Biochemist: Which surface does the binder cover on our target, the Bacillota 50S ribosomal protein L7ae?

The target's sequence is: MVSELKNGIKVIGLKQSQRAVADGRAKKAFVAKDAEKRVTENFLKLCAEQGVEIELVETMRELGEACEIEVSAAVAVALTEQALTGERPIK

The starting nanobody, numbered sequentially along its chain, is: EVQLVESGGGLVQPGGSLTLSCAASGFTVSTRQMAWYRQAPGKKRELVAFIIFSGPAFYMDSVKGRFTISRDNAKNSVYLQMNSLRAEDTAVYYCAAMRPGESPLSWGQGTLVTVSS

Predicted starting complex, target first:
Amino acid sequence: MVSELKNGIKVIGLKQSQRAVADGRAKKAFVAKDAEKRVTENFLKLCAEQGVEIELVETMRELGEACEIEVSAAVAVALTEQALTGERPIK
Amino acid sequence: EVQLVESGGGLVQPGGSLTLSCAASGFTVSTRQMAWYRQAPGKKRELVAFIIFSGPAFYMDSVKGRFTISRDNAKNSVYLQMNSLRAEDTAVYYCAAMRPGESPLSWGQGTLVTVSS
Repeated sequence: MVSELKNGIKVIGLKQSQRAVADGRAKKAFVAKDAEKRVTENFLKLCAEQGVEIELVETMRELGEACEIEVSAAVAVALTEQALTGERPIK
Repeated sequence: EVQLVESGGGLVQPGGSLTLSCAASGFTVSTRQMAWYRQAPGKKRELVAFIIFSGPAFYMDSVKGRFTISRDNAKNSVYLQMNSLRAEDTAVYYCAAMRPGESPLSWGQGTLVTVSS
């Protein structure tokens, strides 16, 4: 559910989201259905390979609003509780 | 207890078709991200196709246009329709689900597909 983005700690955007998934910091990934498929398809495959749960959001506008930002977003990731403590350094 | 049981594998000639089935118990397939993986002898297990519970199916480039993943919520099952099979498709095929809790994926025991002349 997108409520995890509204009240939680997240990263927004393809580059930060890819990094979070690859680093094992991702709890759940959110991807807008109306984003360009060439942009998001590889991210979706990465999530599936890493076993990260994926939720599709209907529009980039809706995803941006869920992230509480003034712009649209194609991708966002809710972070794990371990990543939220800051105990694991970011590479 | 979550269980996934694959079936439908066998020996088939190049260009042939097979339908793999995955019967799930302990959870509802419509509530989970479901996937098919395969592992050829001596190779790493690789993603083949996946379906998101609220959205469409996705395929790796090596199988796109030849394989179709689908689900039947009434039978709590996921399928992999494989057409135009090639020798390179020979592998053990595994059904997988996003598992809540400690492990990101639950696996079945696999079903062998052999594509040979």

Structural biologist: A patch where helix, loop and strand meet. All the structures and effects here are computed, and none is confirmed by experiment.

Biochemist: With the starting nanobody as the baseline, is Q33M+G55F, in CDR1 and CDR2 respectively, expected to enhance or reduce affinity?

Structural biologist: The baseline can't be placed reliably on the target, so its contacts are unknown. The pair is expected to reduce affinity, and the mutant's placement is also uncertain. We keep only changes that improve on the baseline.

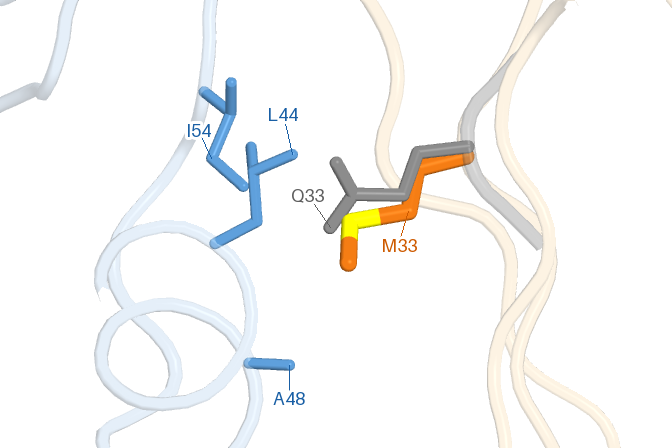
Q33M near target Leu44, Ala48 and Ile54, with the old binder laid onto the new pose (old side chain gray, new orange, target residues blue). Dashes in these pictures mark polar contacts in a single prediction; the text follows the consensus of the predictions, so the two can differ.

Biochemist: How's binding affected by P56V, in CDR2?

Structural biologist: Negatively, in the prediction, with no dependable contacts to say why.

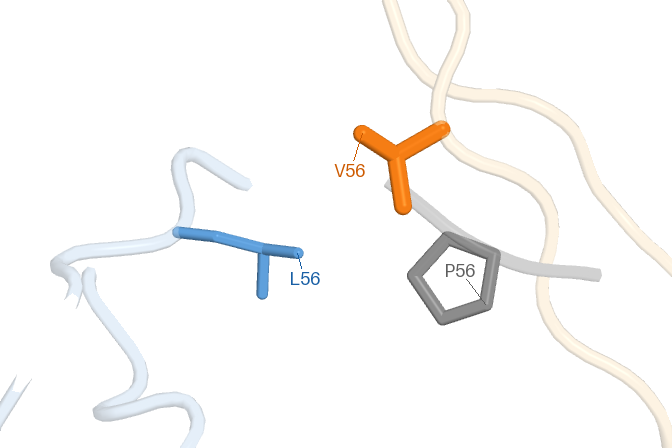
P56V beside target Leu56.

Biochemist: What's the predicted effect of Q33V+F58M, spanning CDR1 and CDR2?

Structural biologist: Negative. Either change could be responsible.

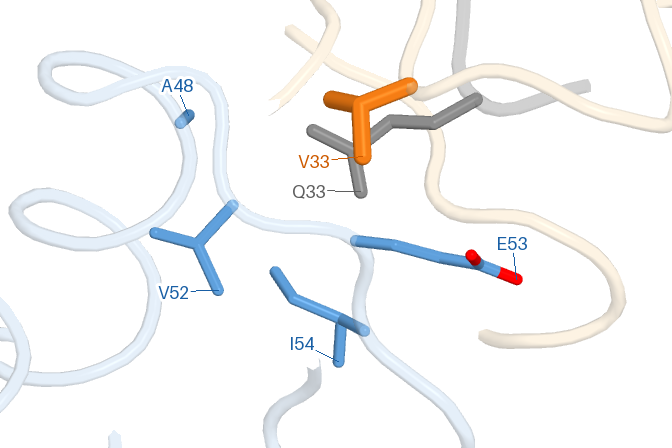
Q33V with target Ala48, Val52, Glu53 and Ile54.

Biochemist: Is I52P, in CDR2, expected to enhance or reduce affinity?

Structural biologist: Expected to reduce it. Proline might distort the backbone, though the placement is too uncertain to tell.

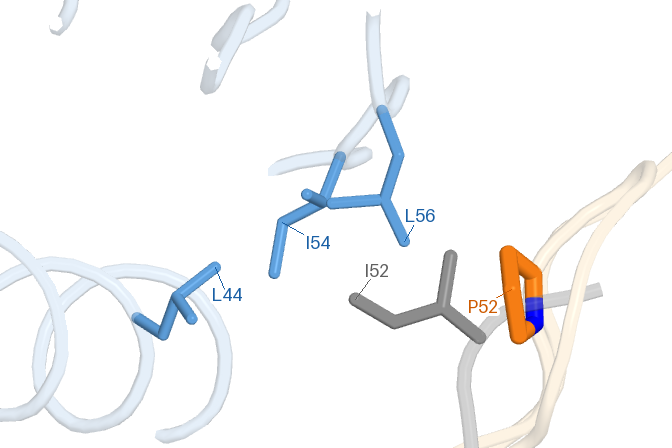
I52P with target Leu44, Ile54 and Leu56.

Biochemist: How does Q33Y, putting an aromatic ring in CDR1, affect binding?

Structural biologist: Negatively, as modelled. Glutamine is preferred here, for reasons the structures leave open.

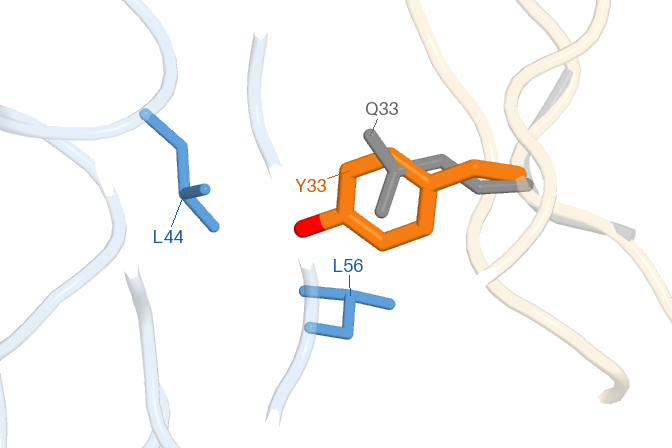
Q33Y with target Leu44 and Leu56, the old binder laid onto the new pose.

Biochemist: What's the computed effect of I52M?

Structural biologist: Negative. There are no trustworthy contacts, but being hydrophobic apparently isn't sufficient at this position.

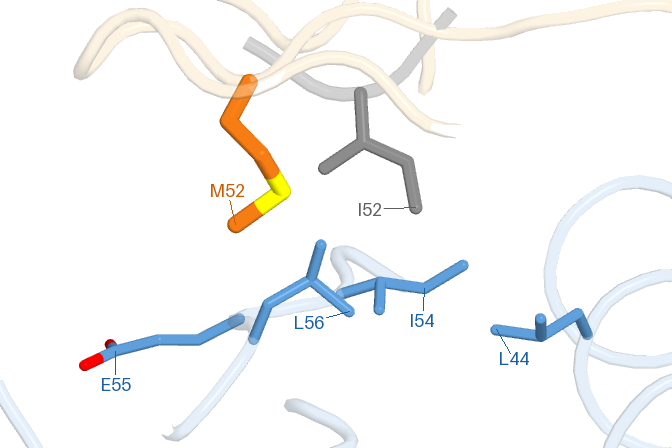
I52M with target Leu44, Ile54, Glu55 and Leu56.

Biochemist: Should F50V+I52L, both in CDR2, raise or lower affinity?

Structural biologist: It's expected to lower it. One change removes a ring and the other moves a branch, and I can't separate their effects.

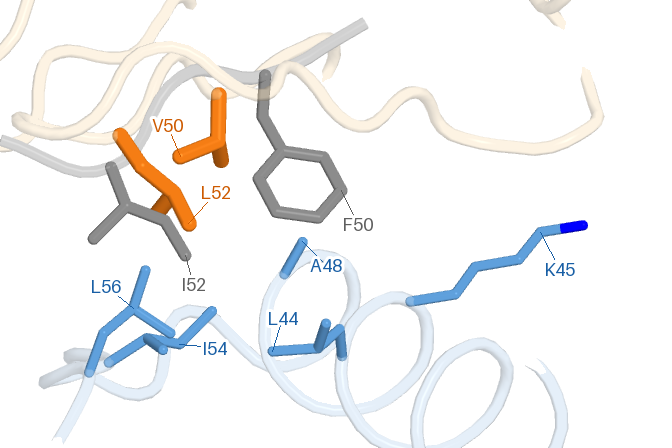
F50V+I52L with target Leu44, Lys45, Ala48, Ile54 and Leu56.

Biochemist: How's binding affected by M98H, in CDR3?

Structural biologist: Negatively, by prediction. Where the more polar histidine would sit is unresolved.

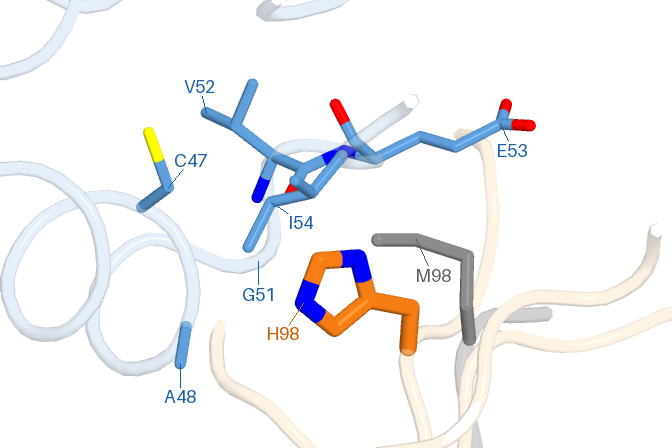
M98H with target Cys47, Ala48, Gly51, Val52, Glu53 and Ile54.

Biochemist: What's the predicted effect of F53S, in CDR2?

Structural biologist: Positive, and this becomes the baseline. The nanobody now takes a well-defined position, although its Ser53 makes no consistent target contact. Perhaps the bulky phenylalanine gets in the way of docking.

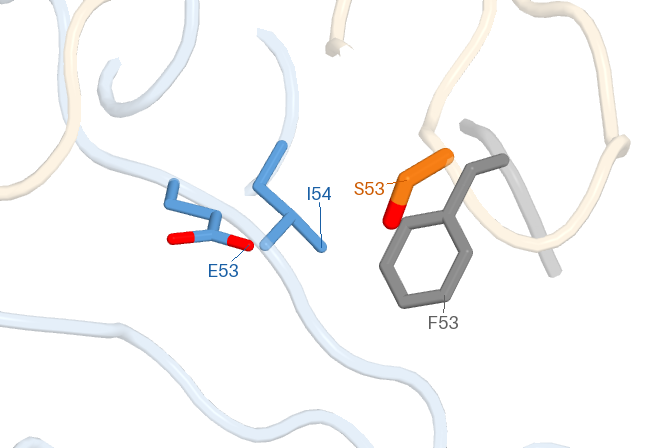
F53S with target Glu53 and Ile54.

Biochemist: Is F50V+M98L expected to enhance or reduce affinity?

Structural biologist: In the baseline, binder Phe50 rests against target Leu44, Lys45, Ala48 and Ile54, and binder Met98 against target Gly51. The pair is expected to reduce affinity, and the placement becomes uncertain. Valine may be too small to replace the ring, but leucine could contribute too.

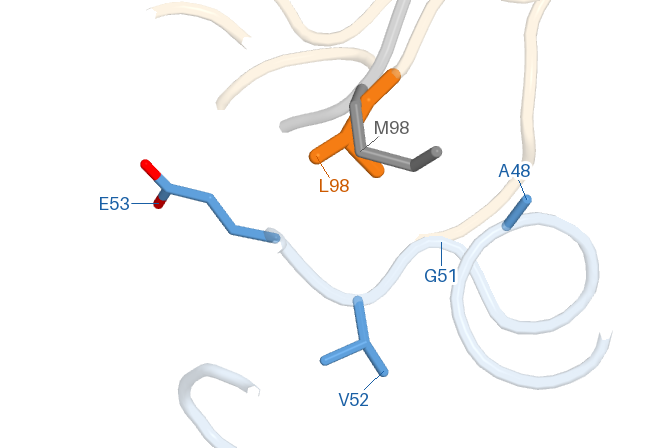
M98L with target Ala48, Gly51, Val52 and Glu53.

Biochemist: How's binding affected by F58I?

Structural biologist: Binder Phe58 lies against target Leu44. Predicted binding suffers, and the mutant has no reliable placement. A flat ring may cover that leucine better than a branched chain does.

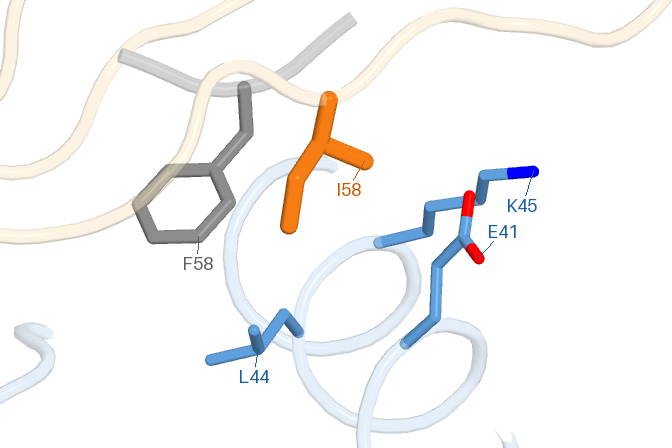
F58I with target Glu41, Leu44 and Lys45.

Biochemist: What's the effect of F50H on binding?

Structural biologist: Binder Phe50 bridges the target's helix, at Leu44, Lys45 and Ala48, and its strand, at Ile54. The predicted effect is strongly negative. Histidine's contacts are unclear, but a smaller, polar ring probably suits this largely nonpolar patch poorly.

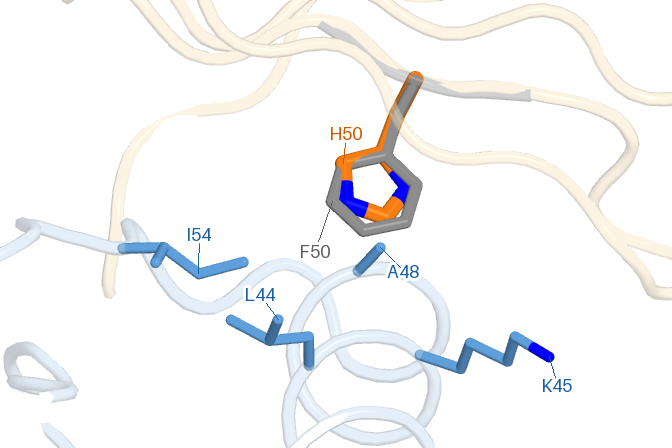
F50H with target Leu44, Lys45, Ala48 and Ile54, the mutant laid onto the earlier design's pose.

Biochemist: Is P56F expected to strengthen or weaken binding?

Structural biologist: Binder Pro56 sits against target Leu56. The change is expected to weaken binding, and the docking turns doubtful. Phenylalanine may be too large there.

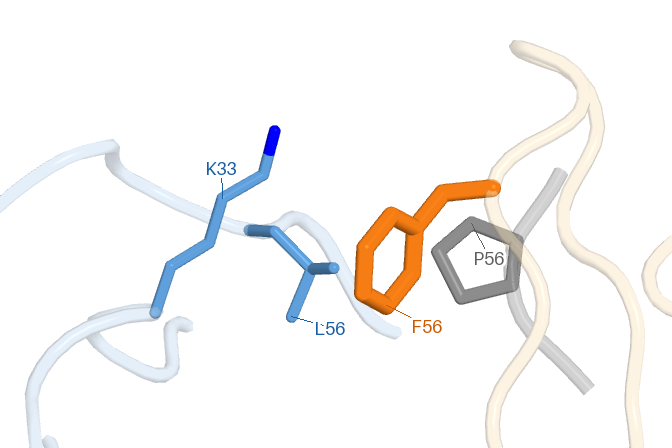
P56F with target Lys33 and Leu56.

Biochemist: How's binding affected by R99H+P104R, in CDR3?

Structural biologist: Neither original residue touches the target consistently. Predicted binding improves, making this the baseline. Binder His99 has no lasting contact and Arg104 only grazes target Gly51, so contacts explain little. Losing proline might free the loop's backbone, but neither change is tested alone.

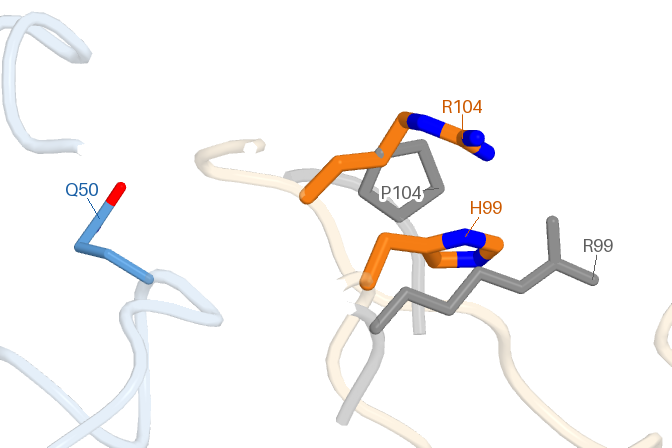
R99H+P104R with target Gln50.

Biochemist: What's the effect of S53A+P56V?

Structural biologist: In this baseline, binder Ser53 just brushes target Glu53, and binder Pro56 scarcely reaches target Leu56. The predicted effect is positive, and both changes are kept. Ala53 holds no regular contact, while Val56 settles against that leucine, plausibly improving hydrophobic packing. Yet P56V alone does worse in the starting nanobody, so either its value depends on the other changes or S53A supplies the gain.

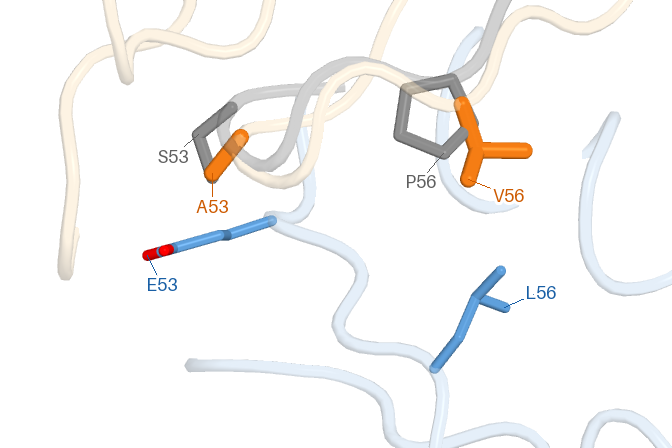
S53A+P56V with target Glu53 and Leu56.

Biochemist: Is M98A expected to enhance or reduce affinity?

Structural biologist: Binder Met98 now leans on target Gly51 and Glu53. The change is expected to enhance affinity greatly, and it is kept. Ala98 retains the Gly51 contact, and binder Arg104 gains a backbone-to-backbone hydrogen bond with target Gln50. Binder Asp61 also no longer lies close to the similarly charged target Glu41. The small side chain probably lets CDR3 approach the target more closely, which fits the poorer results with histidine and, less directly, leucine.

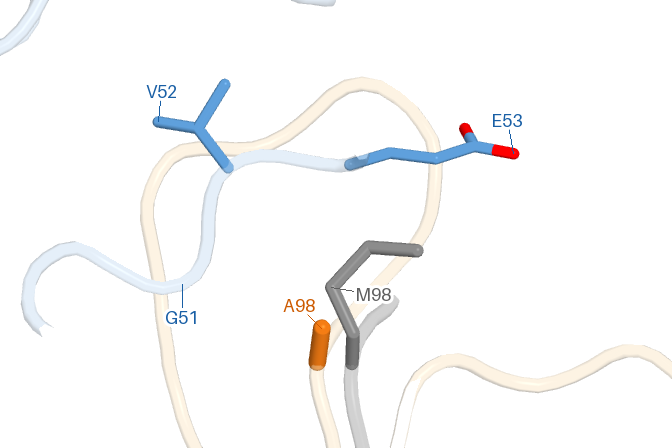
M98A with target Gly51, Val52 and Glu53.

Biochemist: Which mutant ranks highest overall?

Structural biologist: The one carrying F53A+P56V+M98A+R99H+P104R. It ranks far above the start, with a confidently predicted interface.

Its sequence is: EVQLVESGGGLVQPGGSLTLSCAASGFTVSTRQMAWYRQAPGKKRELVAFIIASGVAFYMDSVKGRFTISRDNAKNSVYLQMNSLRAEDTAVYYCAAAHPGESRLSWGQGTLVTVSS

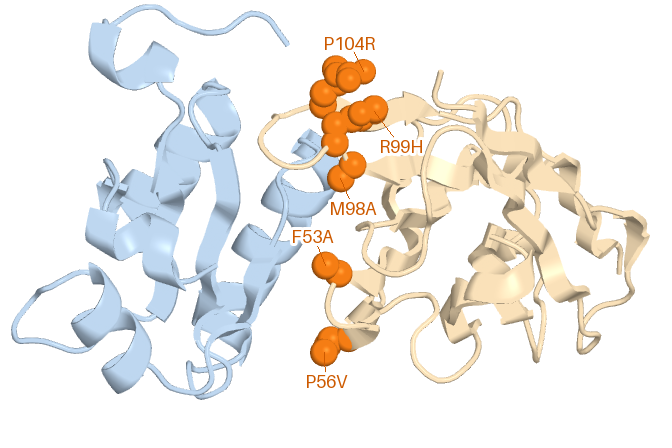
The whole final complex, target pale blue and binder pale orange, with side chains that differ from the start as orange spheres.

Biochemist: So what does this target want from a binder?

Structural biologist: The predictions favor hydrophobic cover for its helix and strand. Aromatic Phe50 on the binder meets target Leu44, Ala48 and Ile54, and binder Phe58 shares that Leu44. The binder's branched Ile52 covers target Ile54 and Leu56, with binder Val56 also on that leucine. From the framework, Leu47 contacts target Lys45 and Glu49, and Met60 meets the same lysine.

They also favor hydrogen bonds to the target's backbone: from binder Gln33 to target Val52 and Ile54, and from binder Ser103 and the Arg104 backbone to target Gln50. Nearby, binder Ala98 and Leu105 lie against target Gly51. One possible liability remains, with binder Lys64 near the likewise positive target Lys37.

On the binder, the predictions favor keeping positions 53 and 98 small. They argue against losing the phenylalanines at 50 and 58, especially to histidine at 50, and against tyrosine at 33, proline or methionine at 52, and phenylalanine at 56.